# Reshaping an antibody interface against Cas2

Cas2 is a bacterial CRISPR-associated endoribonuclease. The site considered here combined a helical face, carrying both charged and hydrophobic side chains, with neighbouring strand residues and a loop rich in proline and glycine.

Target sequence: MWVFVMFDLPVGTKKERKMATTFRNDLLDLGFEMSQFSVYQKYCPSTEKAEAVGDQIQLRLPPGGKVDILTVTDRQFGNMRRFYAQKVSEENDGRPKQLQLF

Starting antibody Fv: VH: QVQLVQSGAEVKKPGASVKVSCKASGYDFDDYKMNWVRQAPGQGLEWMGWIQIGRSYTNYAQKVQGRVTMTADTSTSTAYMDLRSLRSDDTAVYYCARLDIHSDHLGLDVWGQGTTVTVSS VL: DIVMTQTPLSLSVTPGQPASISCKSSQSLVDSNGNSYLYWYLQKPGQPPQLLIYKASNRFSGVPDRFSGSGSGTDFTLKISRVEAEDVGIYYCMQLFKVTFTFGQGTKVEIK

Predicted structure:
Amino acid sequence: MWVFVMFDLPVGTKKERKMATTFRNDLLDLGFEMSQFSVYQKYCPSTEKAEAVGDQIQLRLPPGGKVDILTVTDRQFGNMRRFYAQKVSEENDGRPKQLQLF
Amino acid sequence: QVQLVQSGAEVKKPGASVKVSCKASGYDFDDYKMNWVRQAPGQGLEWMGWIQIGRSYTNYAQKVQGRVTMTADTSTSTAYMDLRSLRSDDTAVYYCARLDIHSDHLGLDVWGQGTTVTVSS
Amino acid sequence: DIVMTQTPLSLSVTPGQPASISCKSSQSLVDSNGNSYLYWYLQKPGQPPQLLIYKASNRFSGVPDRFSGSGSGTDFTLKISRVEAEDVGIYYCMQLFKVTFTFGQGTKVEIK
């Protein structure tokens, strides 16, 4: 199972920025890695362990903003379509640009 | 200094409701979860649920699901626990306790003084 | 729900002697990083509970060093190296591994 955490946290005040930084560090301490900006991912060997890490995130939720937790199967993760900007990618030959708008 | 001050003792009849308050001071109330824990006479601690103050999200123990509502008033820094359809086995001391999410310990670090609720006919 | 089982339920200790309390969980409380979400509380007579040990082995601020916690997974122990009169009360273990928290039954510690 793969657990994704996607968030949009307020950062307009010093307190809000500290809360956002604390939440990112909490995800790293729970074994997540950054997939892209504000998107973190973690492999869990079972549904039980995926649920347990989701519970630990819920206990650490900051007071504001949006946080989404999505669990997918290994097959769904392996089927993920990945697109890179043509201007920076060395392996991006043949990828349609319009698929980068996902 | 962080403090949780609870409302006074209550005596109720079976079938009534009780609303216990927990006033917080000395910290940013919206940033924490508030837990409610009860203790029947001569018995152990029983967790009832928590509320995420800033989000108004709740999680209740299965035993009290459907009879309990936890709310908060951010303008007065006060959490509330409303228990309905009271039974004699709801006689207990009710505690509020803060879950600290701003430290690496993540624990129920500050407790209110307790509120005695007696349910008798 | 995760069931927390304490032994013994009652303990009578001569002052200055060690005490040991066991807590067993029905499922593992350890995360993938090795943290155990097991907590110890002391409820002194007529008082609300107070936090002693967090994450199995860490003393909370102001807790004397005669208190220590150990264990991982499902088996946890609270030790008091030298029991004092002020240590009288009921000790509870608690899990914070799930969003639905559960306590052990409690262990009453008394002075002989």

The structures and binding effects described here came from a model, and none is an experimental observation. Numbering runs sequentially along each chain. Antibody residues are marked heavy or light, and unmarked residues belong to Cas2. Each step began from the template, the best design up to that point.

## Step 1: heavy L106D and light Y37L

Heavy L106D in CDR-H3 and light Y37L in CDR-L1 reduced predicted binding. The aspartate turned packing against target R60 into a salt bridge, while the new leucine lay against Q56 as the tyrosine had. The ion pair may not have repaid the cost of desolvating a carboxylate, or the aromatic ring may have been missed. The starting design remained the template.

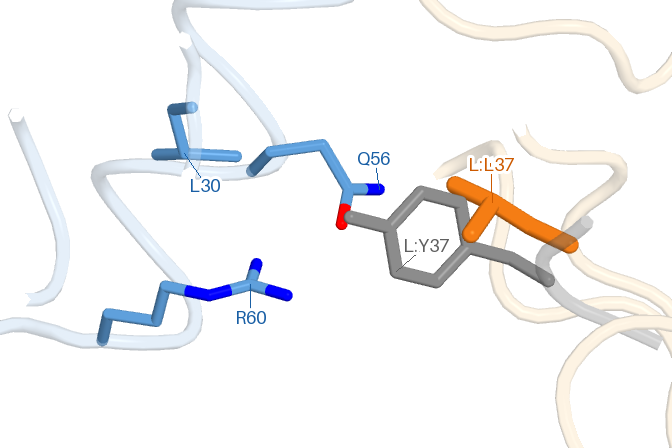
Light Y37L near target L30, Q56 and R60, with the old side chain gray, the new one orange and target residues blue. Each close-up shows one of several predicted models, with close polar atoms joined by dashes; the text goes by what most predictions agree on, which may be fewer bonds.

## Step 2: heavy K33I and heavy Q52V

With heavy K33I in CDR-H1 and heavy Q52V in CDR-H2, the design came out far behind in the prediction. The lysine had hydrogen-bonded to the backbone of target Q58 and L59, and the glutamine to that of L61. Aliphatic side chains cannot make those bonds, but the complex could not be placed reliably, so the cause stayed uncertain.

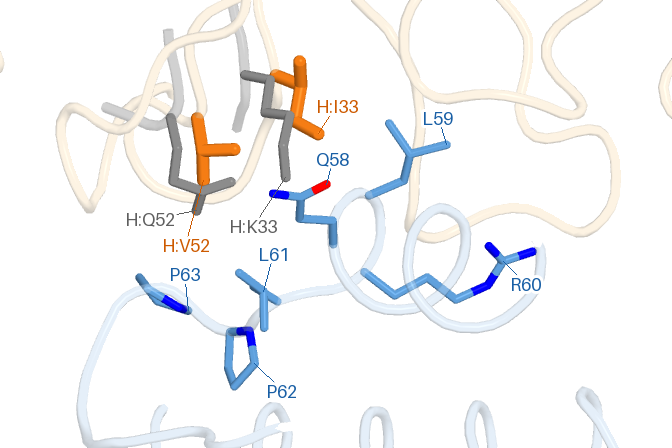
Heavy K33I and Q52V beside target residues Q58 through P63.

## Step 3: heavy R55N and light F97W

Heavy R55N in CDR-H2 and light F97W in CDR-L3 gave a poorer predicted binder. Arginine had rested on target L61 and bonded to the backbone of P62, G64 and G65, whereas asparagine engaged only P63. Tryptophan preserved the phenylalanine's contacts with A52 and Q56, making lost reach along the loop the more plausible explanation.

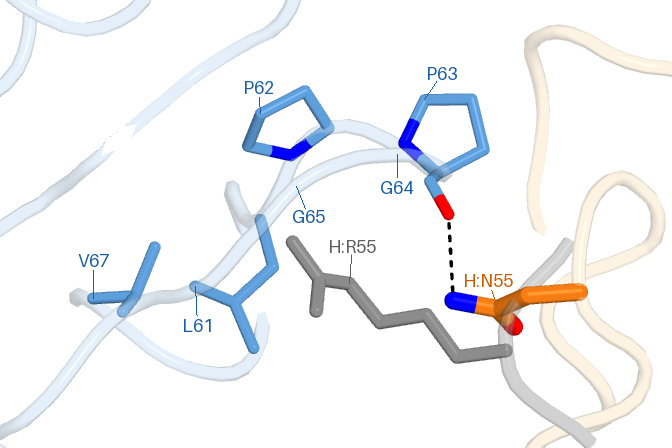
Heavy R55N beside the target loop from L61 to G65.

## Step 4: heavy D28Q and light V99Y

The pair heavy D28Q and light V99Y was predicted to be strongly deleterious. Heavy position 28, in CDR-H1, only grazed target K15 either way. In CDR-L3, valine had fitted against D55, Q58 and L59. Tyrosine gained a backbone hydrogen bond to D55 but left L59, as did heavy W50, suggesting that the ring disturbed the local fit.

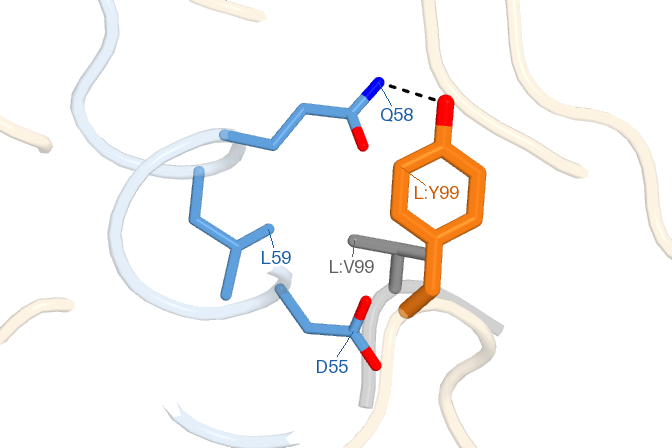
Light V99Y with target D55, Q58 and L59.

## Step 5: heavy D31R and heavy H102S

Predicted binding fell with heavy D31R in CDR-H1 and heavy H102S in CDR-H3. The charge reversal preserved packing on target M19 but removed a salt bridge to K15, and serine lost the histidine's contact with M19. New bridges from heavy D30 to K15 and light K98 to D55 apparently did not compensate.

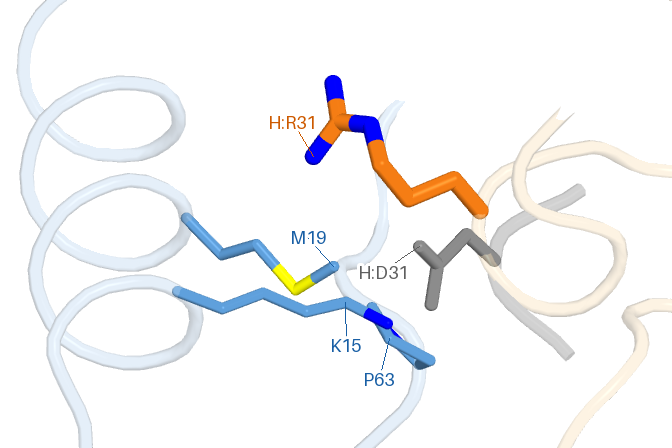
Heavy D31R with target K15, M19 and P63.

## Step 6: light F97S and light V99H

Light F97S and light V99H made the antibody much less likely to bind, by the model. The original side chains had covered target A52, D55, Q58 and L59. More polar replacements may have undermined that packing, though there was no dependable structure to inspect.

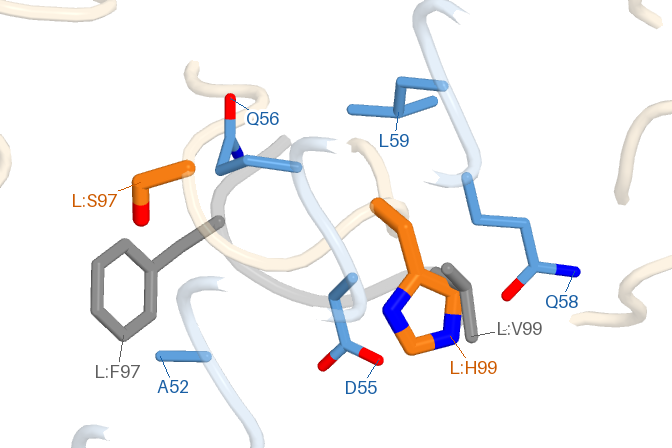
Light F97S and V99H with target A52, D55, Q56, Q58 and L59.

## Step 7: heavy K33S and light S32D

Heavy K33S and light S32D improved predicted binding, and both entered the template. In CDR-L1, a hydrogen bond to target K42 became a salt bridge with added packing, a plausible source of the gain. The new heavy-chain serine gave up the lysine's bonds to the Q58 and L59 backbone, while heavy Q52 switched from the backbone of L61 to that of Q58, perhaps covering the loss.

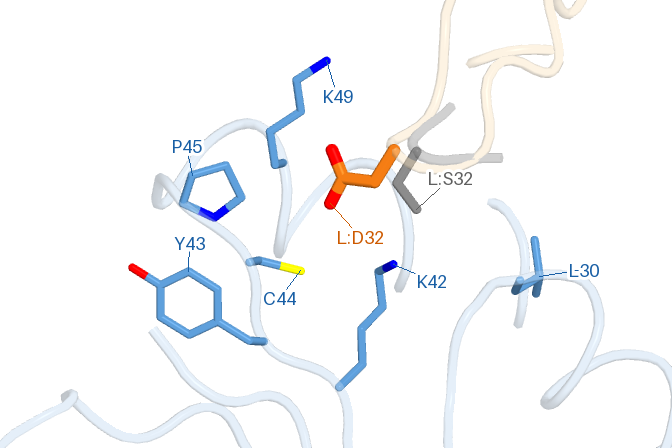
Light S32D with target L30, K42 and K49.

## Step 8: heavy G54W and light F97E

Combining heavy G54W in CDR-H2 with light F97E produced a much poorer predicted binder. Tryptophan reached target L61 and P63, but neighbouring heavy R55 lost its bond to P62 and its packing on P63. Glutamate retained the contacts with A52 and Q56. Crowding at the loop, or an added acid near E51 and D55, could have been responsible.

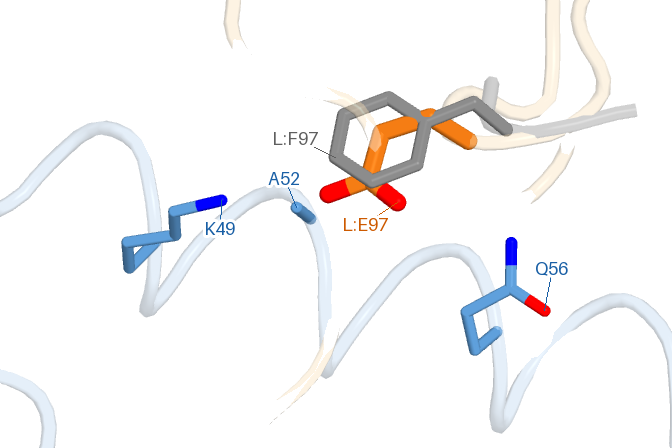
Light F97E with target K49, A52 and Q56.

## Step 9: light D32A and light F97N

Light D32A with light F97N came out behind in the prediction. Alanine surrendered the salt bridge to target K42, and asparagine merely brushed the helix where phenylalanine had held A52 and Q56. Either loss could explain the decline.

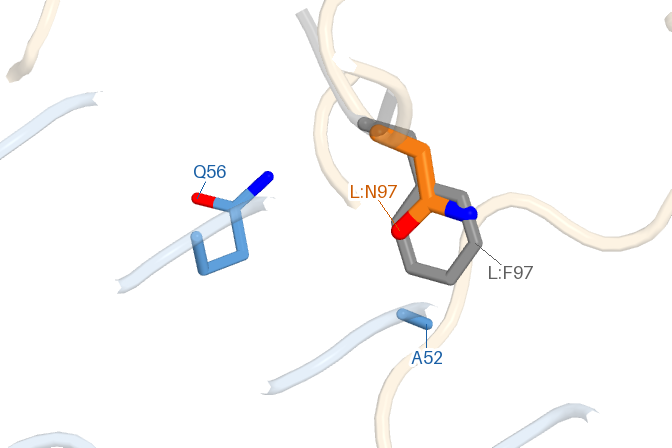
Light F97N with target A52 and Q56.

## Step 10: heavy I101L and light Y37D

Predicted binding was sharply reduced by heavy I101L in CDR-H3 and light Y37D. Isoleucine had leaned on target R60 and tyrosine on Q56. A short carboxylate might have covered Q56 poorly, but the modelled arrangement was too uncertain to show what had changed.

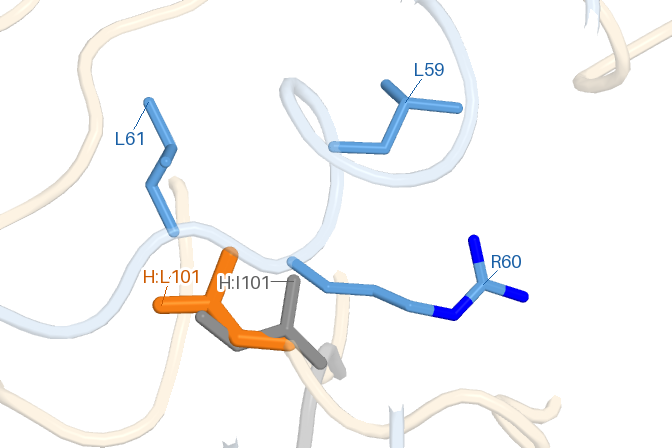
Heavy I101L with target L59, R60 and L61.

## Step 11: light N33Q and light Y37E

The CDR-L1 replacements light N33Q and light Y37E were predicted to be roughly neutral, and the template stood. Glutamine traded hydrogen bonds to the backbone of target D29 and L30 for packing on L30 and G31. Glutamate stayed against Q56 and added a salt bridge to R60, while light V30 lost a backbone bond to K49. Gains and losses may have cancelled.

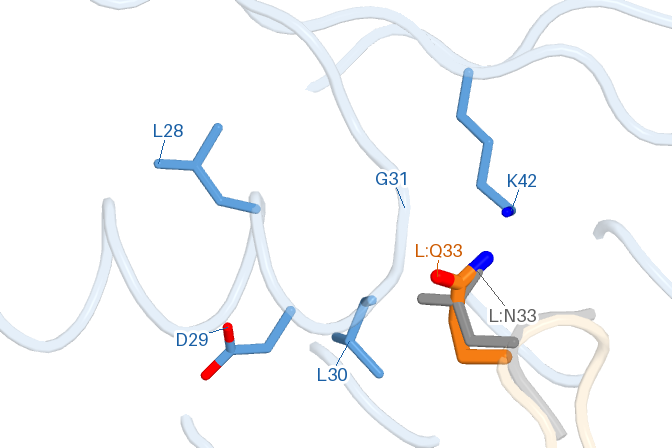
Light N33Q with target D29, L30, G31 and K42.

## Step 12: light L96N and light K98R

Light L96N and light K98R, both in CDR-L3, yielded a better predicted binder that became the template. Light position 96 kept its bond to target Q56, made through its own backbone. Arginine maintained the lysine's salt bridge to D55 and also lay across E51 and A52, so its broader tip probably suited this acidic patch. Heavy D31, Y57 and L106 gained packing too, which complicated any assignment of credit.

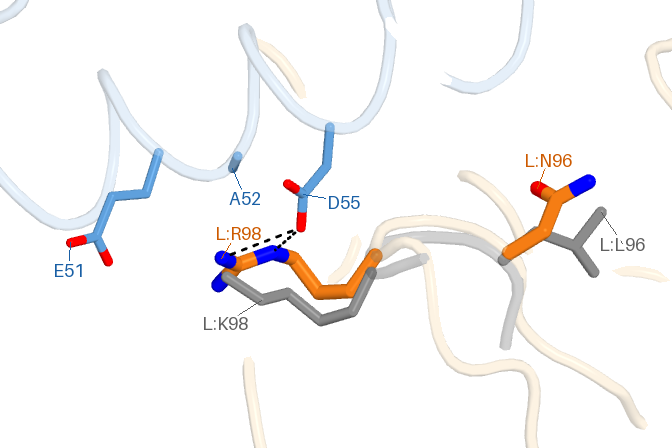
Light K98R and L96N with target E51, A52 and D55.

## Step 13: heavy G54F and light V99M

By the model, heavy G54F with light V99M was less likely to bind. Methionine touched the same target residues as valine. Phenylalanine settled on P63 and G64, while heavy R55 lost its contact with P63, as it had beside tryptophan. A ring here may have competed with the arginine for the loop.

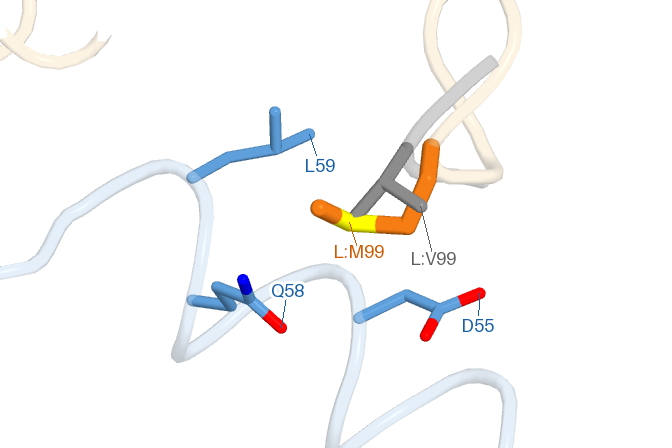
Light V99M with target D55, Q58 and L59.

## Step 14: heavy D28K and heavy D30L

Heavy D28K and heavy D30L were together predicted to be deleterious. Both positions stayed peripheral, near target K15 and P63 respectively, and heavy D31 stopped packing against K15. Direct contacts explained little, although a less acidic CDR-H1 would be expected to attract that lysine more weakly.

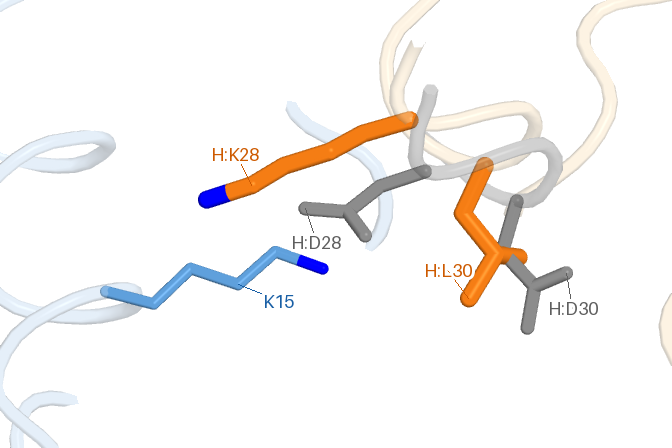
Heavy D28K and D30L with target K15.

## Step 15: heavy I101P and light F97L

Heavy I101P and light F97L came out ahead in the prediction and were carried forward. Proline kept the packing on target R60 and may have stiffened CDR-H3. Leucine preserved the A52 contact and the backbone bond to Q56, and now also nestled against Q56. Elsewhere, heavy D28 formed a salt bridge with K15 and heavy Q52 and N59 gained hydrogen bonds to Q58, although some packing on K15, L61 and P63 disappeared.

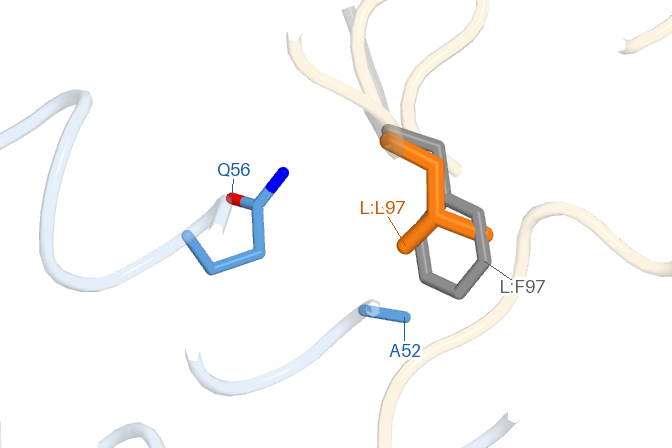
Light F97L with target A52 and Q56.

## Step 16: light N96I and light F101L

Light N96I and light F101L in CDR-L3 reduced predicted binding and were not retained. Isoleucine reproduced the asparagine's contacts with target Q56 and L59, but leucine lacked the phenylalanine's steady contact with L59, possibly for want of reach. Heavy Q52 also lost a bond to Q58, and heavy H102 left M19.

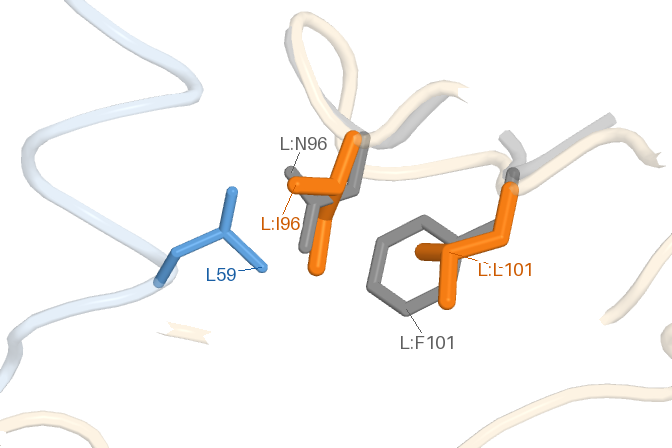
Light N96I and F101L with target L59.

## What this surface asked of a binder

The best design came from step 15 and carried heavy K33S and I101P with light S32D, L96N, F97L and K98R. It was a far better predicted binder than the start, with a confidently modelled interface.

Final sequence: VH: QVQLVQSGAEVKKPGASVKVSCKASGYDFDDYSMNWVRQAPGQGLEWMGWIQIGRSYTNYAQKVQGRVTMTADTSTSTAYMDLRSLRSDDTAVYYCARLDPHSDHLGLDVWGQGTTVTVSS VL: DIVMTQTPLSLSVTPGQPASISCKSSQSLVDDNGNSYLYWYLQKPGQPPQLLIYKASNRFSGVPDRFSGSGSGTDFTLKISRVEAEDVGIYYCMQNLRVTFTFGQGTKVEIK

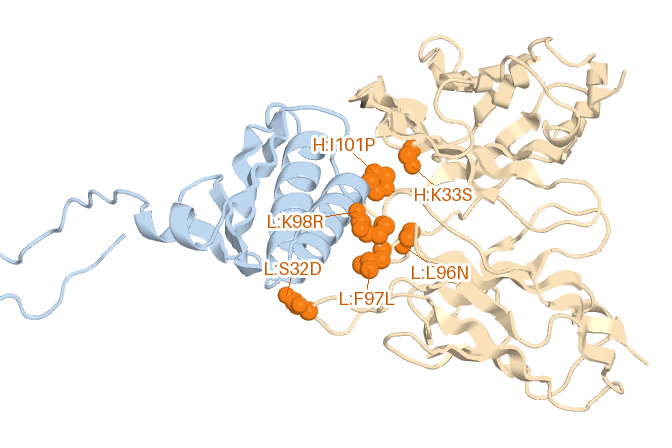
The final complex, with Cas2 pale blue, the antibody pale orange and side chains that differ from the start as orange spheres.

Because replacements came in pairs, preferences at single positions remained inferences. Along the target helix from A52 to R60, the predictions favored compact nonpolar side chains at light 97, light 99 and heavy 101, alongside the retained aromatics heavy W50 and light F101. Hydrogen bonds ran from the CDR-L3 backbone to Q56 and from the amides of heavy Q52 and N59 to Q58.

Around that core, they favored an acid at light 32 facing K42, acids in CDR-H1 facing K15, arginine at light 98 for E51 and D55, and a long donor, arginine, at heavy 55 for the loop backbone. They argued against aromatic bulk at heavy 54, larger side chains at light 99, polar residues at light 97 and positive charge at heavy 28 or 31.